Reshaping a helical minibinder against a DUF7344 protein

The target is a DUF7344 domain-containing protein from Halomicroarcula.

Target sequence: MAKEPDDGGPGDENTSNVHDGGPQFPRSVLEREFVYESLAHVRRRYLCCLLCGRSELRVDEAVSAIATWETEDGADISTSTRDRIRLALLHSHIPKLREHDVVDFDHHSGIVVPDENADAVLTALKAVGTRLSPEPTCTDSESA

Starting binder: NHNLSKAEKRKIKELRETIEDLRAEIREYREKNAKAPSPATEQAIEVLQIFLRVAQKRLKELQ

Backbone model:
């Protein structure tokens, strides 16, 4: 039997009636595997935001920034929270980004650098805008 | 799962994990939007649904 003739129509509330005036997120960008895998997790989006405008990023800086973004204003950031974030970056998120040549990582120095596919991923992240990013600073020069 | 290579099995597992992460994130945004509706939250959900559809399509292609 062939594929089902219809997928139950997702309602097709076409986002074309969205009137914020901003550029639409180009869906074709996500069809490249490395783009959507890089951006499909909130912490990987944070990490990519931190790399915007930088030639390198220390893992410890990334841990501190992510912990701050995930913690309510005024709350203390515990050592255990930092350790959980560090482990997730080192064992899941950085390896995923390295797999797709988005970053390189030197585990001796603890430094993350952009790699061949960083520009494509950062461009896709800017197209998403601040709506998925927890910080508007991921854009170049704050020019909104 | 019959004639799948080790690489294909790993990719399927990763896609299923990605799908679950996206569904959880969408649920969180939907809860946030229910408490404090905003266009920004609605746009985030729409973008995450695009991510979800891409992951689901790729999973289907491997099966």
């Amino acid at each position: 039997m062939a594929k089902e003739p219809d997928d139950g129509g997702p309602g097709d509330e076409n986002t074309s009636n969205v009137h914020d005036g901003g550029p639409q997120f180009p869906r074709s960008v996500l069809e490249r595997e490395f783009v959507y895998e890089s951006l499909a997790h909130v912490r990987r989006r944070y990490l990519c935001c931190l790399l915007c405008g930088r030639s390198e990023l220390r893992v410890d800086e990334a841990v501190s920034a992510i912990a701050t973004w995930e913690t309510e204003d005024g709350a203390d950031i515990s050592t255990s929270t930092r350790d959980r974030i560090r482990l997730a970056l080192l064992h899941s998120h950085i390896p995923k980004l390295r797999e797709h040549d988005v970053v390189d990582f030197d585990h001796h120095s603890g430094i993350v650098v952009p790699d061949e596919n960083a520009d494509a991923v950062l461009t896709a992240l800017k197209a998403v805008g601040t709506r998925l990013s927890p910080e508007p600073t991921c854009t170049d020069s704050e020019s909104a | 799962n019959h004639n799948l290579s080790k690489a294909e099995k790993r990719k399927i597992k990763e896609l299923r994990e990605t799908i679950e992460d996206l569904r959880a994130e969408i649920r969180e945004y939907r809860e946030k939007n229910a408490k404090a509706p905003s266009p920004a939250t609605e746009q985030a959900i729409e973008v995450l649904q695009i991510f979800l559809r891409v992951a689901q399509k790729r999973l289907k292609e491997l099966q």

The binder is a 63-residue pair of helices. On the first, Lys11, Glu14 and Glu25 form salt bridges with the target's Glu33 and Glu37, Lys96, and Arg45, respectively. On the second, Phe51 rests against the target's Leu30, Tyr36, Leu39 and Ala40, while Val47 and Leu48 meet its Leu132.

All structures and effects here come from comparing computed models, with nothing measured. Each round makes swaps in the incumbent, the best binder so far.

Problem: What comes of changing glutamate 25 to valine, phenylalanine 51 to leucine and arginine 58 to glutamine?

Solution: Predicted affinity falls sharply, and no reliable pose emerges. Valine cannot pair with the target's Arg45, and the other swaps shorten side chains that lie against its Tyr36. Any of them could be responsible.

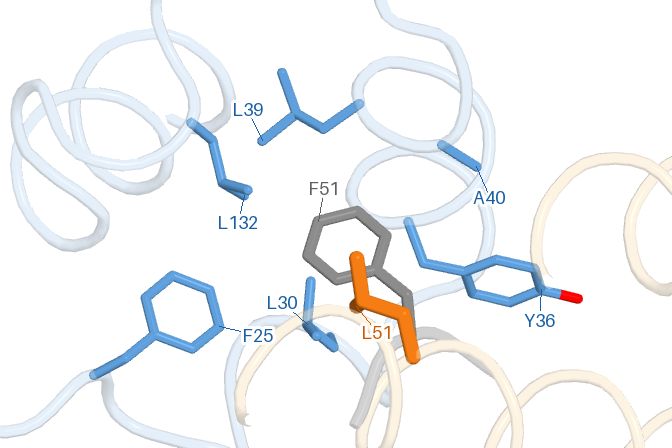
Phenylalanine 51 to leucine, overlaid on the incumbent's pose near target Leu30, Tyr36 and Leu39, with the old side chain gray, the new orange and the target blue. Here and below, any dashes link polar atoms that lie close in one sampled model; a bond that most other predictions lack is treated as absent in the text.

Problem: How about leucine 22 to alanine, tyrosine 29 to tryptophan and glutamate 46 to aspartate?

Solution: The set is computed to be unfavorable, with an uncertain pose. Leu22 only grazes the target's Ala40, Tyr29 grazes its Arg131 and Leu132, and Glu46 has no steady partner, so the contacts explain little.

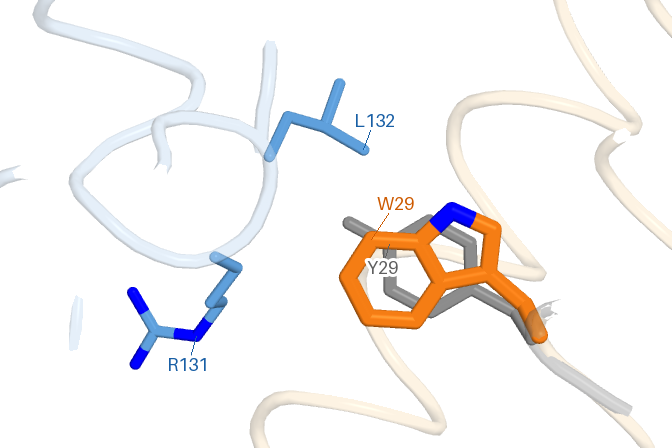
Tyrosine 29 to tryptophan, overlaid on the incumbent's pose beside target Arg131 and Leu132.

Problem: What about glutamate 25 to methionine with phenylalanine 51 to tyrosine?

Solution: The pair is predicted to weaken binding greatly, and the model cannot place the binder with confidence. Methionine gives up the charge facing the target's Arg45, while tyrosine may push a hydroxyl into a greasy patch.

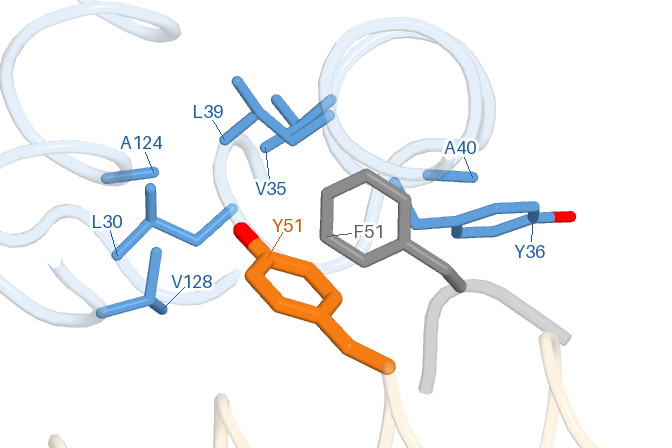
Phenylalanine 51 to tyrosine near target Leu30, Tyr36 and Leu39.

Problem: And glutamate 25 to isoleucine with phenylalanine 51 to lysine?

Solution: This is far inferior by the score, again without a dependable pose. Isoleucine cannot form the salt bridge, and burying lysine among the target's leucines would probably be costly.

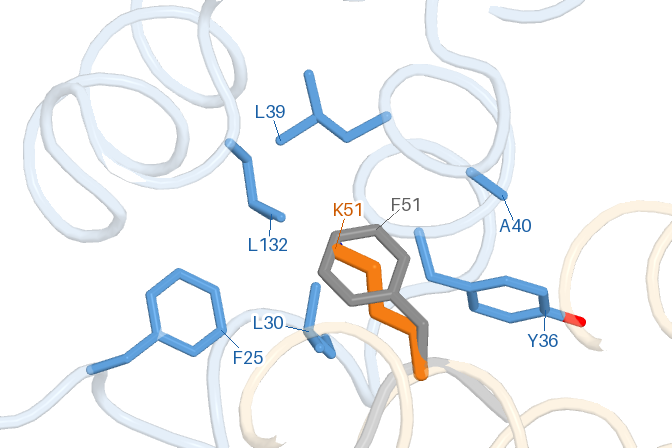
Phenylalanine 51 to lysine, overlaid on the incumbent's pose near target Leu30, Tyr36 and Leu39.

Problem: What follows from glutamate 42 to arginine and alanine 44 to asparagine?

Solution: Predicted affinity rises, making this the incumbent. Arg42, like the glutamate, has no steady partner, and Asn44 only brushes target residues 128 to 131. The pose shifts, however, and the binder's Gln43 now packs against the target's Val128 and hydrogen bonds to its backbone. That may outweigh a new like-charge approach between binder Arg53 and target Arg27.

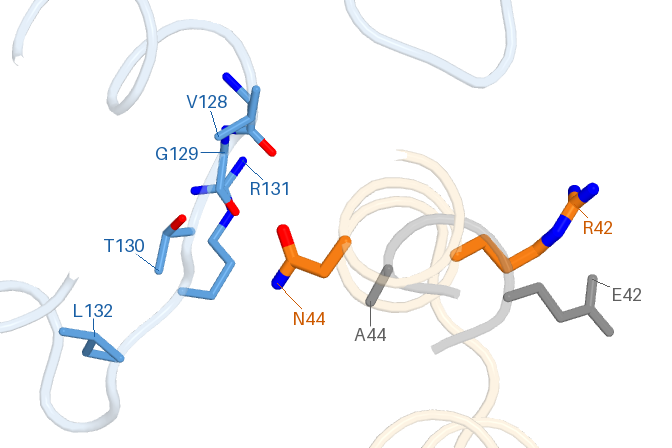
Alanine 44 to asparagine and glutamate 42 to arginine, with target Val128 through Leu132.

Problem: How does the binder take glutamate 14 to lysine and alanine 55 to glycine?

Solution: The swaps are predicted to diminish binding severely, leaving the pose in doubt. Lysine puts a like charge where there was a salt bridge to the target's Lys96. Glycine removes a methyl group from against its Tyr36 and may loosen the helix.

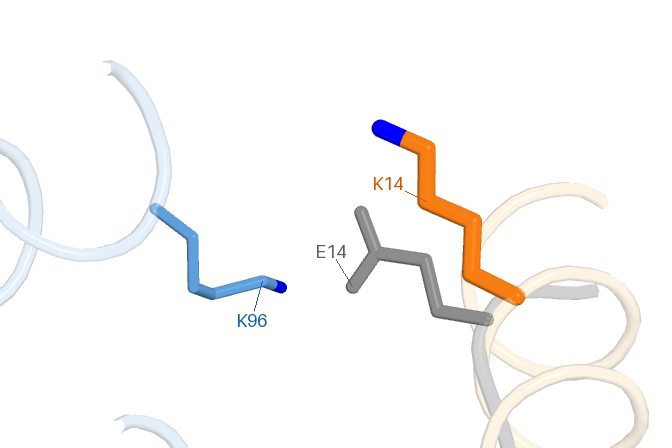
Glutamate 14 to lysine, overlaid on the incumbent's pose by target Lys96.

Problem: What does lysine 32 to alanine do alone?

Solution: It is computed to be favorable and is kept. Neither side chain steadily touches the target, so the effect seems indirect, perhaps through alanine's preference for helices. The binder's Val47 and Leu48 regain contact with the target's Leu132, while Gln43 loses its hydrogen bond to the Val128 backbone.

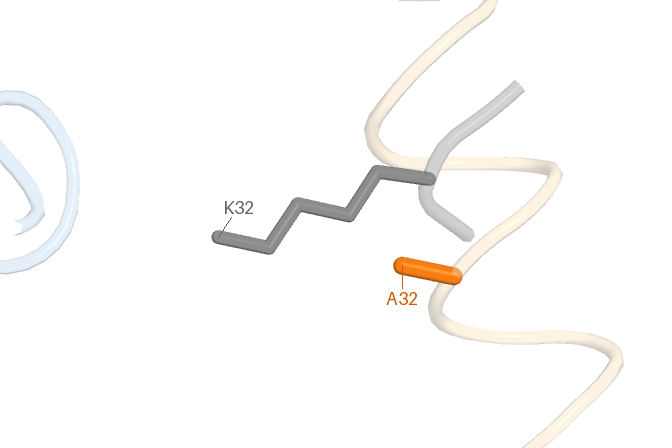
Lysine 32 to alanine, with no target residue close enough to draw.

Problem: What happens with threonine 18 to isoleucine and asparagine 44 to glutamine?

Solution: Predicted affinity falls steeply, and no convincing pose remains. Thr18 lightly touches the target's Tyr36, and Asn44 by now lies against its Arg131 and Leu132. Both replacements are larger, so crowding is plausible.

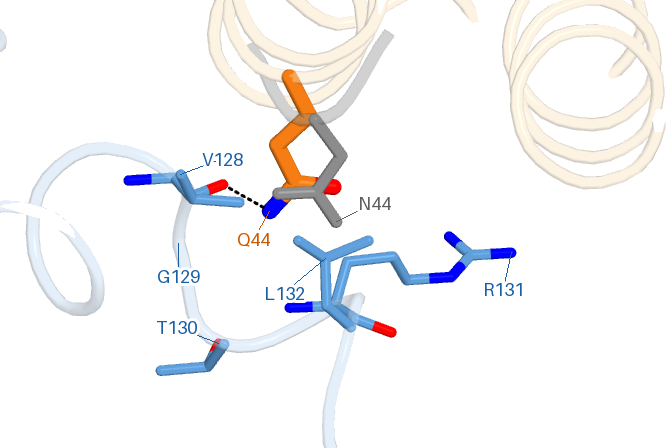
Asparagine 44 to glutamine beside target Val128, Arg131 and Leu132.

Problem: Where do leucine 48 to phenylalanine and alanine 55 to leucine lead?

Solution: They are predicted to weaken binding substantially, with no trustworthy pose. The original residues already meet the target's Leu132 and Tyr36, respectively, and extra bulk may hold the helix away.

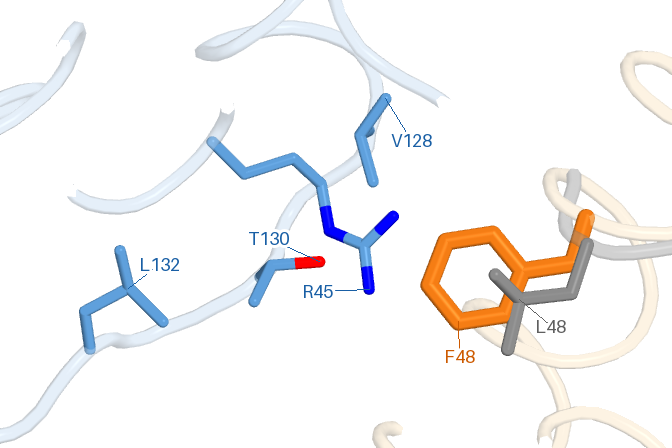
Leucine 48 to phenylalanine near target Arg45, Val128 and Leu132.

Problem: What of leucine 22 to asparagine, glutamate 25 to aspartate and asparagine 44 to serine?

Solution: The trio is much inferior by the score. Yet Asn22 hydrogen bonds to the target's Arg45 and Ala40 backbone, Asp25 keeps the Arg45 salt bridge, and Ser44 trades packing for a hydrogen bond to the Val128 backbone. The pose shifts and the binder's Val47 leaves the target's Leu132, suggesting that added polar contacts need not repay lost packing.

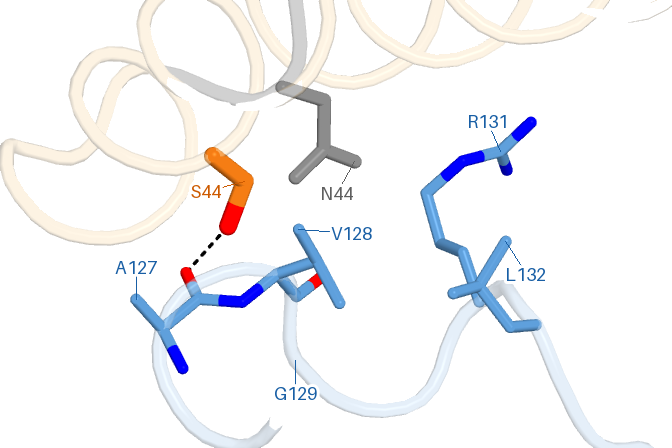
Asparagine 44 to serine near target Val128, Arg131 and Leu132.

Problem: What is the effect of glutamine 43 to tyrosine?

Solution: Predicted affinity falls. Tyrosine still lies against the target's Val128 but lacks the hydrogen bond that glutamine now makes to the Ala127 backbone. The binder's Val47 also loses the target's Leu30, and Leu48 loses Leu132, so the ring may unsettle its neighbors.

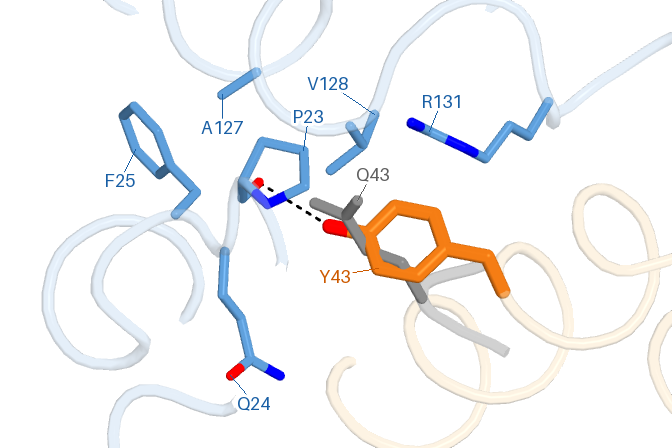
Glutamine 43 to tyrosine near target Phe25, Ala127 and Val128.

Problem: How do asparagine 44 to alanine and valine 47 to alanine fare?

Solution: Together they are predicted to boost binding, and both carry forward. Ala44, the starting residue restored, keeps the target's Leu132 but releases Arg131. Ala47 keeps the target's Phe25 and Val128 but releases Leu30 and Leu132. Fewer contacts do not explain a gain, though small side chains may let the helix sit more comfortably.

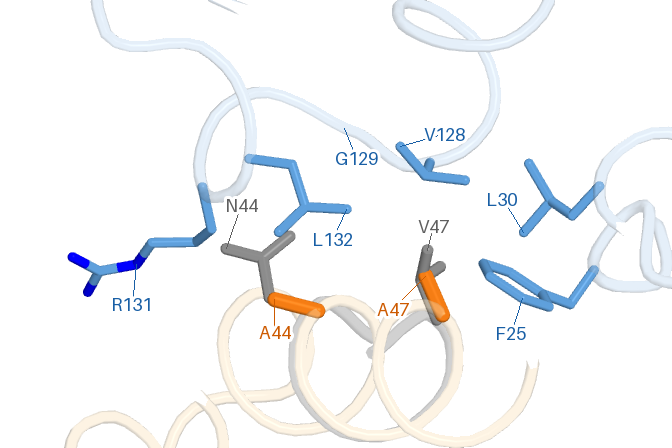
Valine 47 and asparagine 44 to alanine, near target Phe25, Val128 and Leu132.

Problem: What results from leucine 22 to alanine, glutamate 46 to histidine and alanine 55 to valine?

Solution: The combination is computed to be highly unfavorable, and its placement is unreliable. It trims a light contact with the target's Ala40, alters the residue now against its Phe25, and puts a branched side chain at its Tyr36, where room may be short.

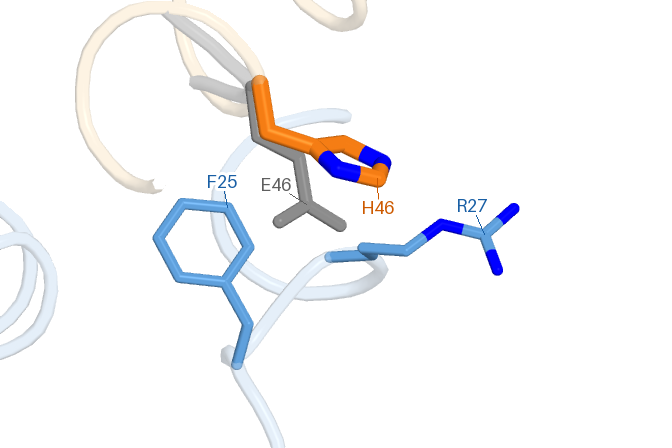
Glutamate 46 to histidine, overlaid on the incumbent's pose by target Phe25 and Arg27.

Problem: What about alanine 55 to serine with lysine 57 to arginine?

Solution: Predicted affinity falls a long way. Position 57 has no steady partner either way, but polar Ser55 only skims the target's Tyr36, where alanine packed. The binder's Gln43 and Ala47 also lose the target's Phe25, and Arg58 loses a salt bridge to its Glu37.

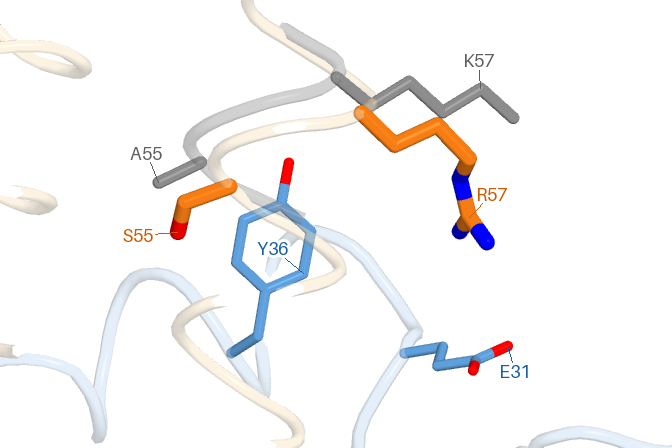
Alanine 55 to serine and lysine 57 to arginine, with target Glu31 and Tyr36.

Problem: How does phenylalanine 51 to leucine do alongside glutamate 61 to alanine?

Solution: The result is far inferior by the score. Leucine still meets the target's Leu30, Tyr36 and Leu39 but no longer reaches Ala40, and the binder's Gln43 loses the target's Phe25. Position 61 makes no steady contact, so the missing ring is the likelier cause.

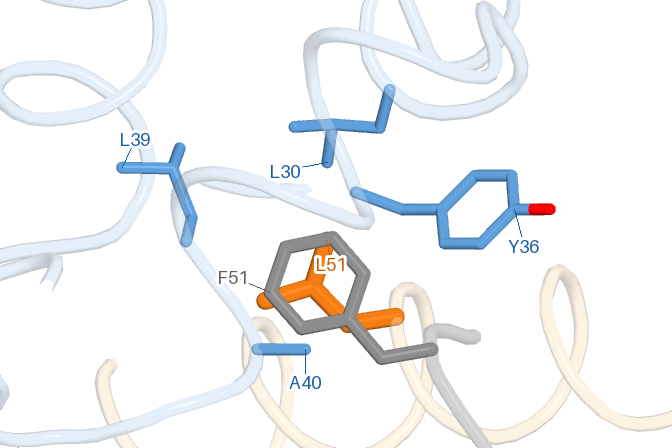
Phenylalanine 51 to leucine among target Leu30, Tyr36, Leu39 and Ala40.

Problem: Does lysine 35 to arginine matter?

Solution: Predicted affinity is essentially unchanged, and the incumbent stays. The charge is preserved, and neither side chain steadily engages the target.

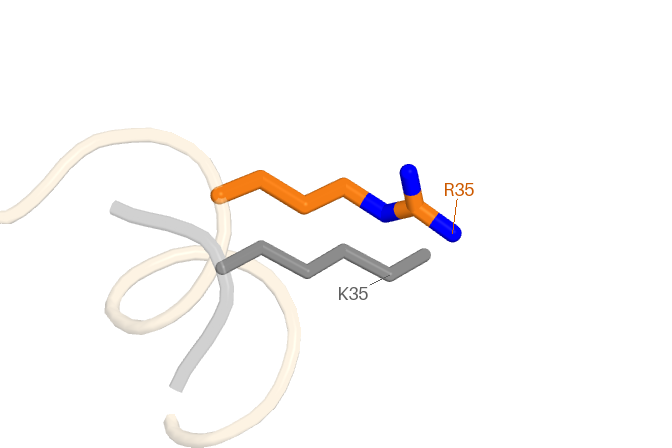
Lysine 35 to arginine, with no target residue in drawing range.

Problem: What comes of leucine 22 to phenylalanine, glutamate 25 to proline and phenylalanine 51 to lysine?

Solution: They are predicted to diminish binding drastically, and no clear pose is found. Proline forfeits the bridge to the target's Arg45 and may kink the helix, lysine brings charge to the hydrophobic patch, and phenylalanine adds bulk near the target's Ala40.

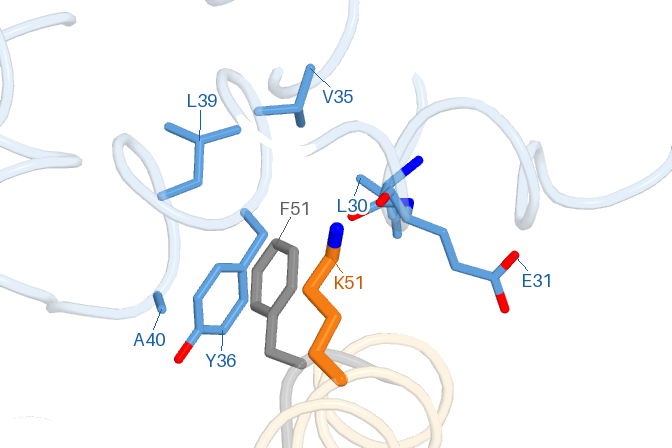
Phenylalanine 51 to lysine, overlaid on the incumbent's pose near target Leu30, Tyr36 and Leu39.

Problem: And glutamate 14 to asparagine, aspartate 21 to glutamate and isoleucine 50 to valine?

Solution: These are predicted to strengthen binding, and all are kept. Asn14 trades a salt bridge with the target's Lys96 for a hydrogen bond to its Glu99. The longer Glu21 packs against the target's His41 and pairs with Arg44, while Val50 retains the target's Phe25 and Leu30 but leaves Arg27.

As the pose shifts, the binder's Arg10, Lys11 and Glu17 gain salt bridges to the target's Glu99, Glu33 and Lys96, respectively. This network may outweigh the backbone hydrogen bonds lost by binder Tyr29 and Gln43, though no single swap can be credited.

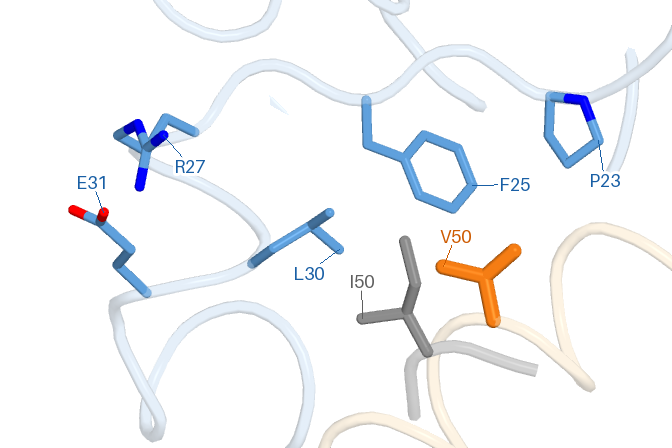
Isoleucine 50 to valine near target Phe25, Arg27 and Leu30.

That design is the overall best, far superior to the start by the score and with a confidently modelled interface. It carries Asn14, Glu21, Ala32, Arg42, Ala47 and Val50.

Final binder: NHNLSKAEKRKIKNLRETIEELRAEIREYREANAKAPSPATRQAIEALQVFLRVAQKRLKELQ

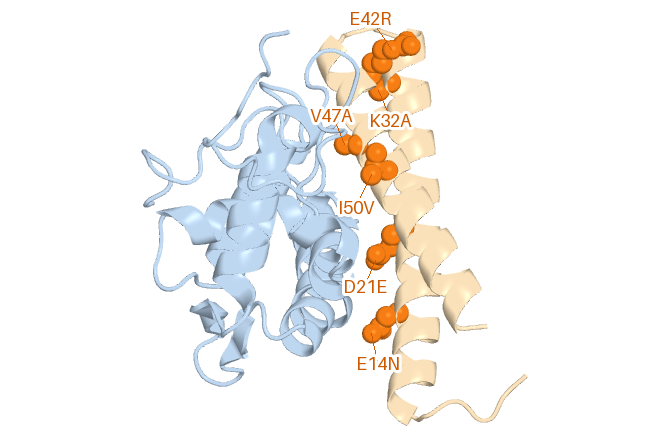
The final complex, with the target pale blue, the binder pale orange and side chains that differ from the start as orange spheres.

The predictions favor a hydrophobic second helix centered on Phe51, which meets the target's Phe25, Val29, Leu30, Tyr36, Leu39 and Leu132. Around it they favor modest nonpolar side chains: alanine at 44, 47 and 55, leucine at 48, and valine at 50 and 54. Glutamine is preferred to tyrosine at 43.

Along the first helix, they favor complementary charges: basic residues at 10 and 11 facing the target's Glu99 and Glu33, and glutamates at 17, 21 and 25 facing its Lys96, Arg44 and Arg45. Neutral, polar Asn14 fits between them, and Arg58 on the second helix also pairs with the target's Glu33.

The models argue against replacing Phe51, Glu25, Leu22 or Ala55, adding bulk at 44 or 48, and placing lysine at 14. Those swaps all came with others, so each warning is an inference.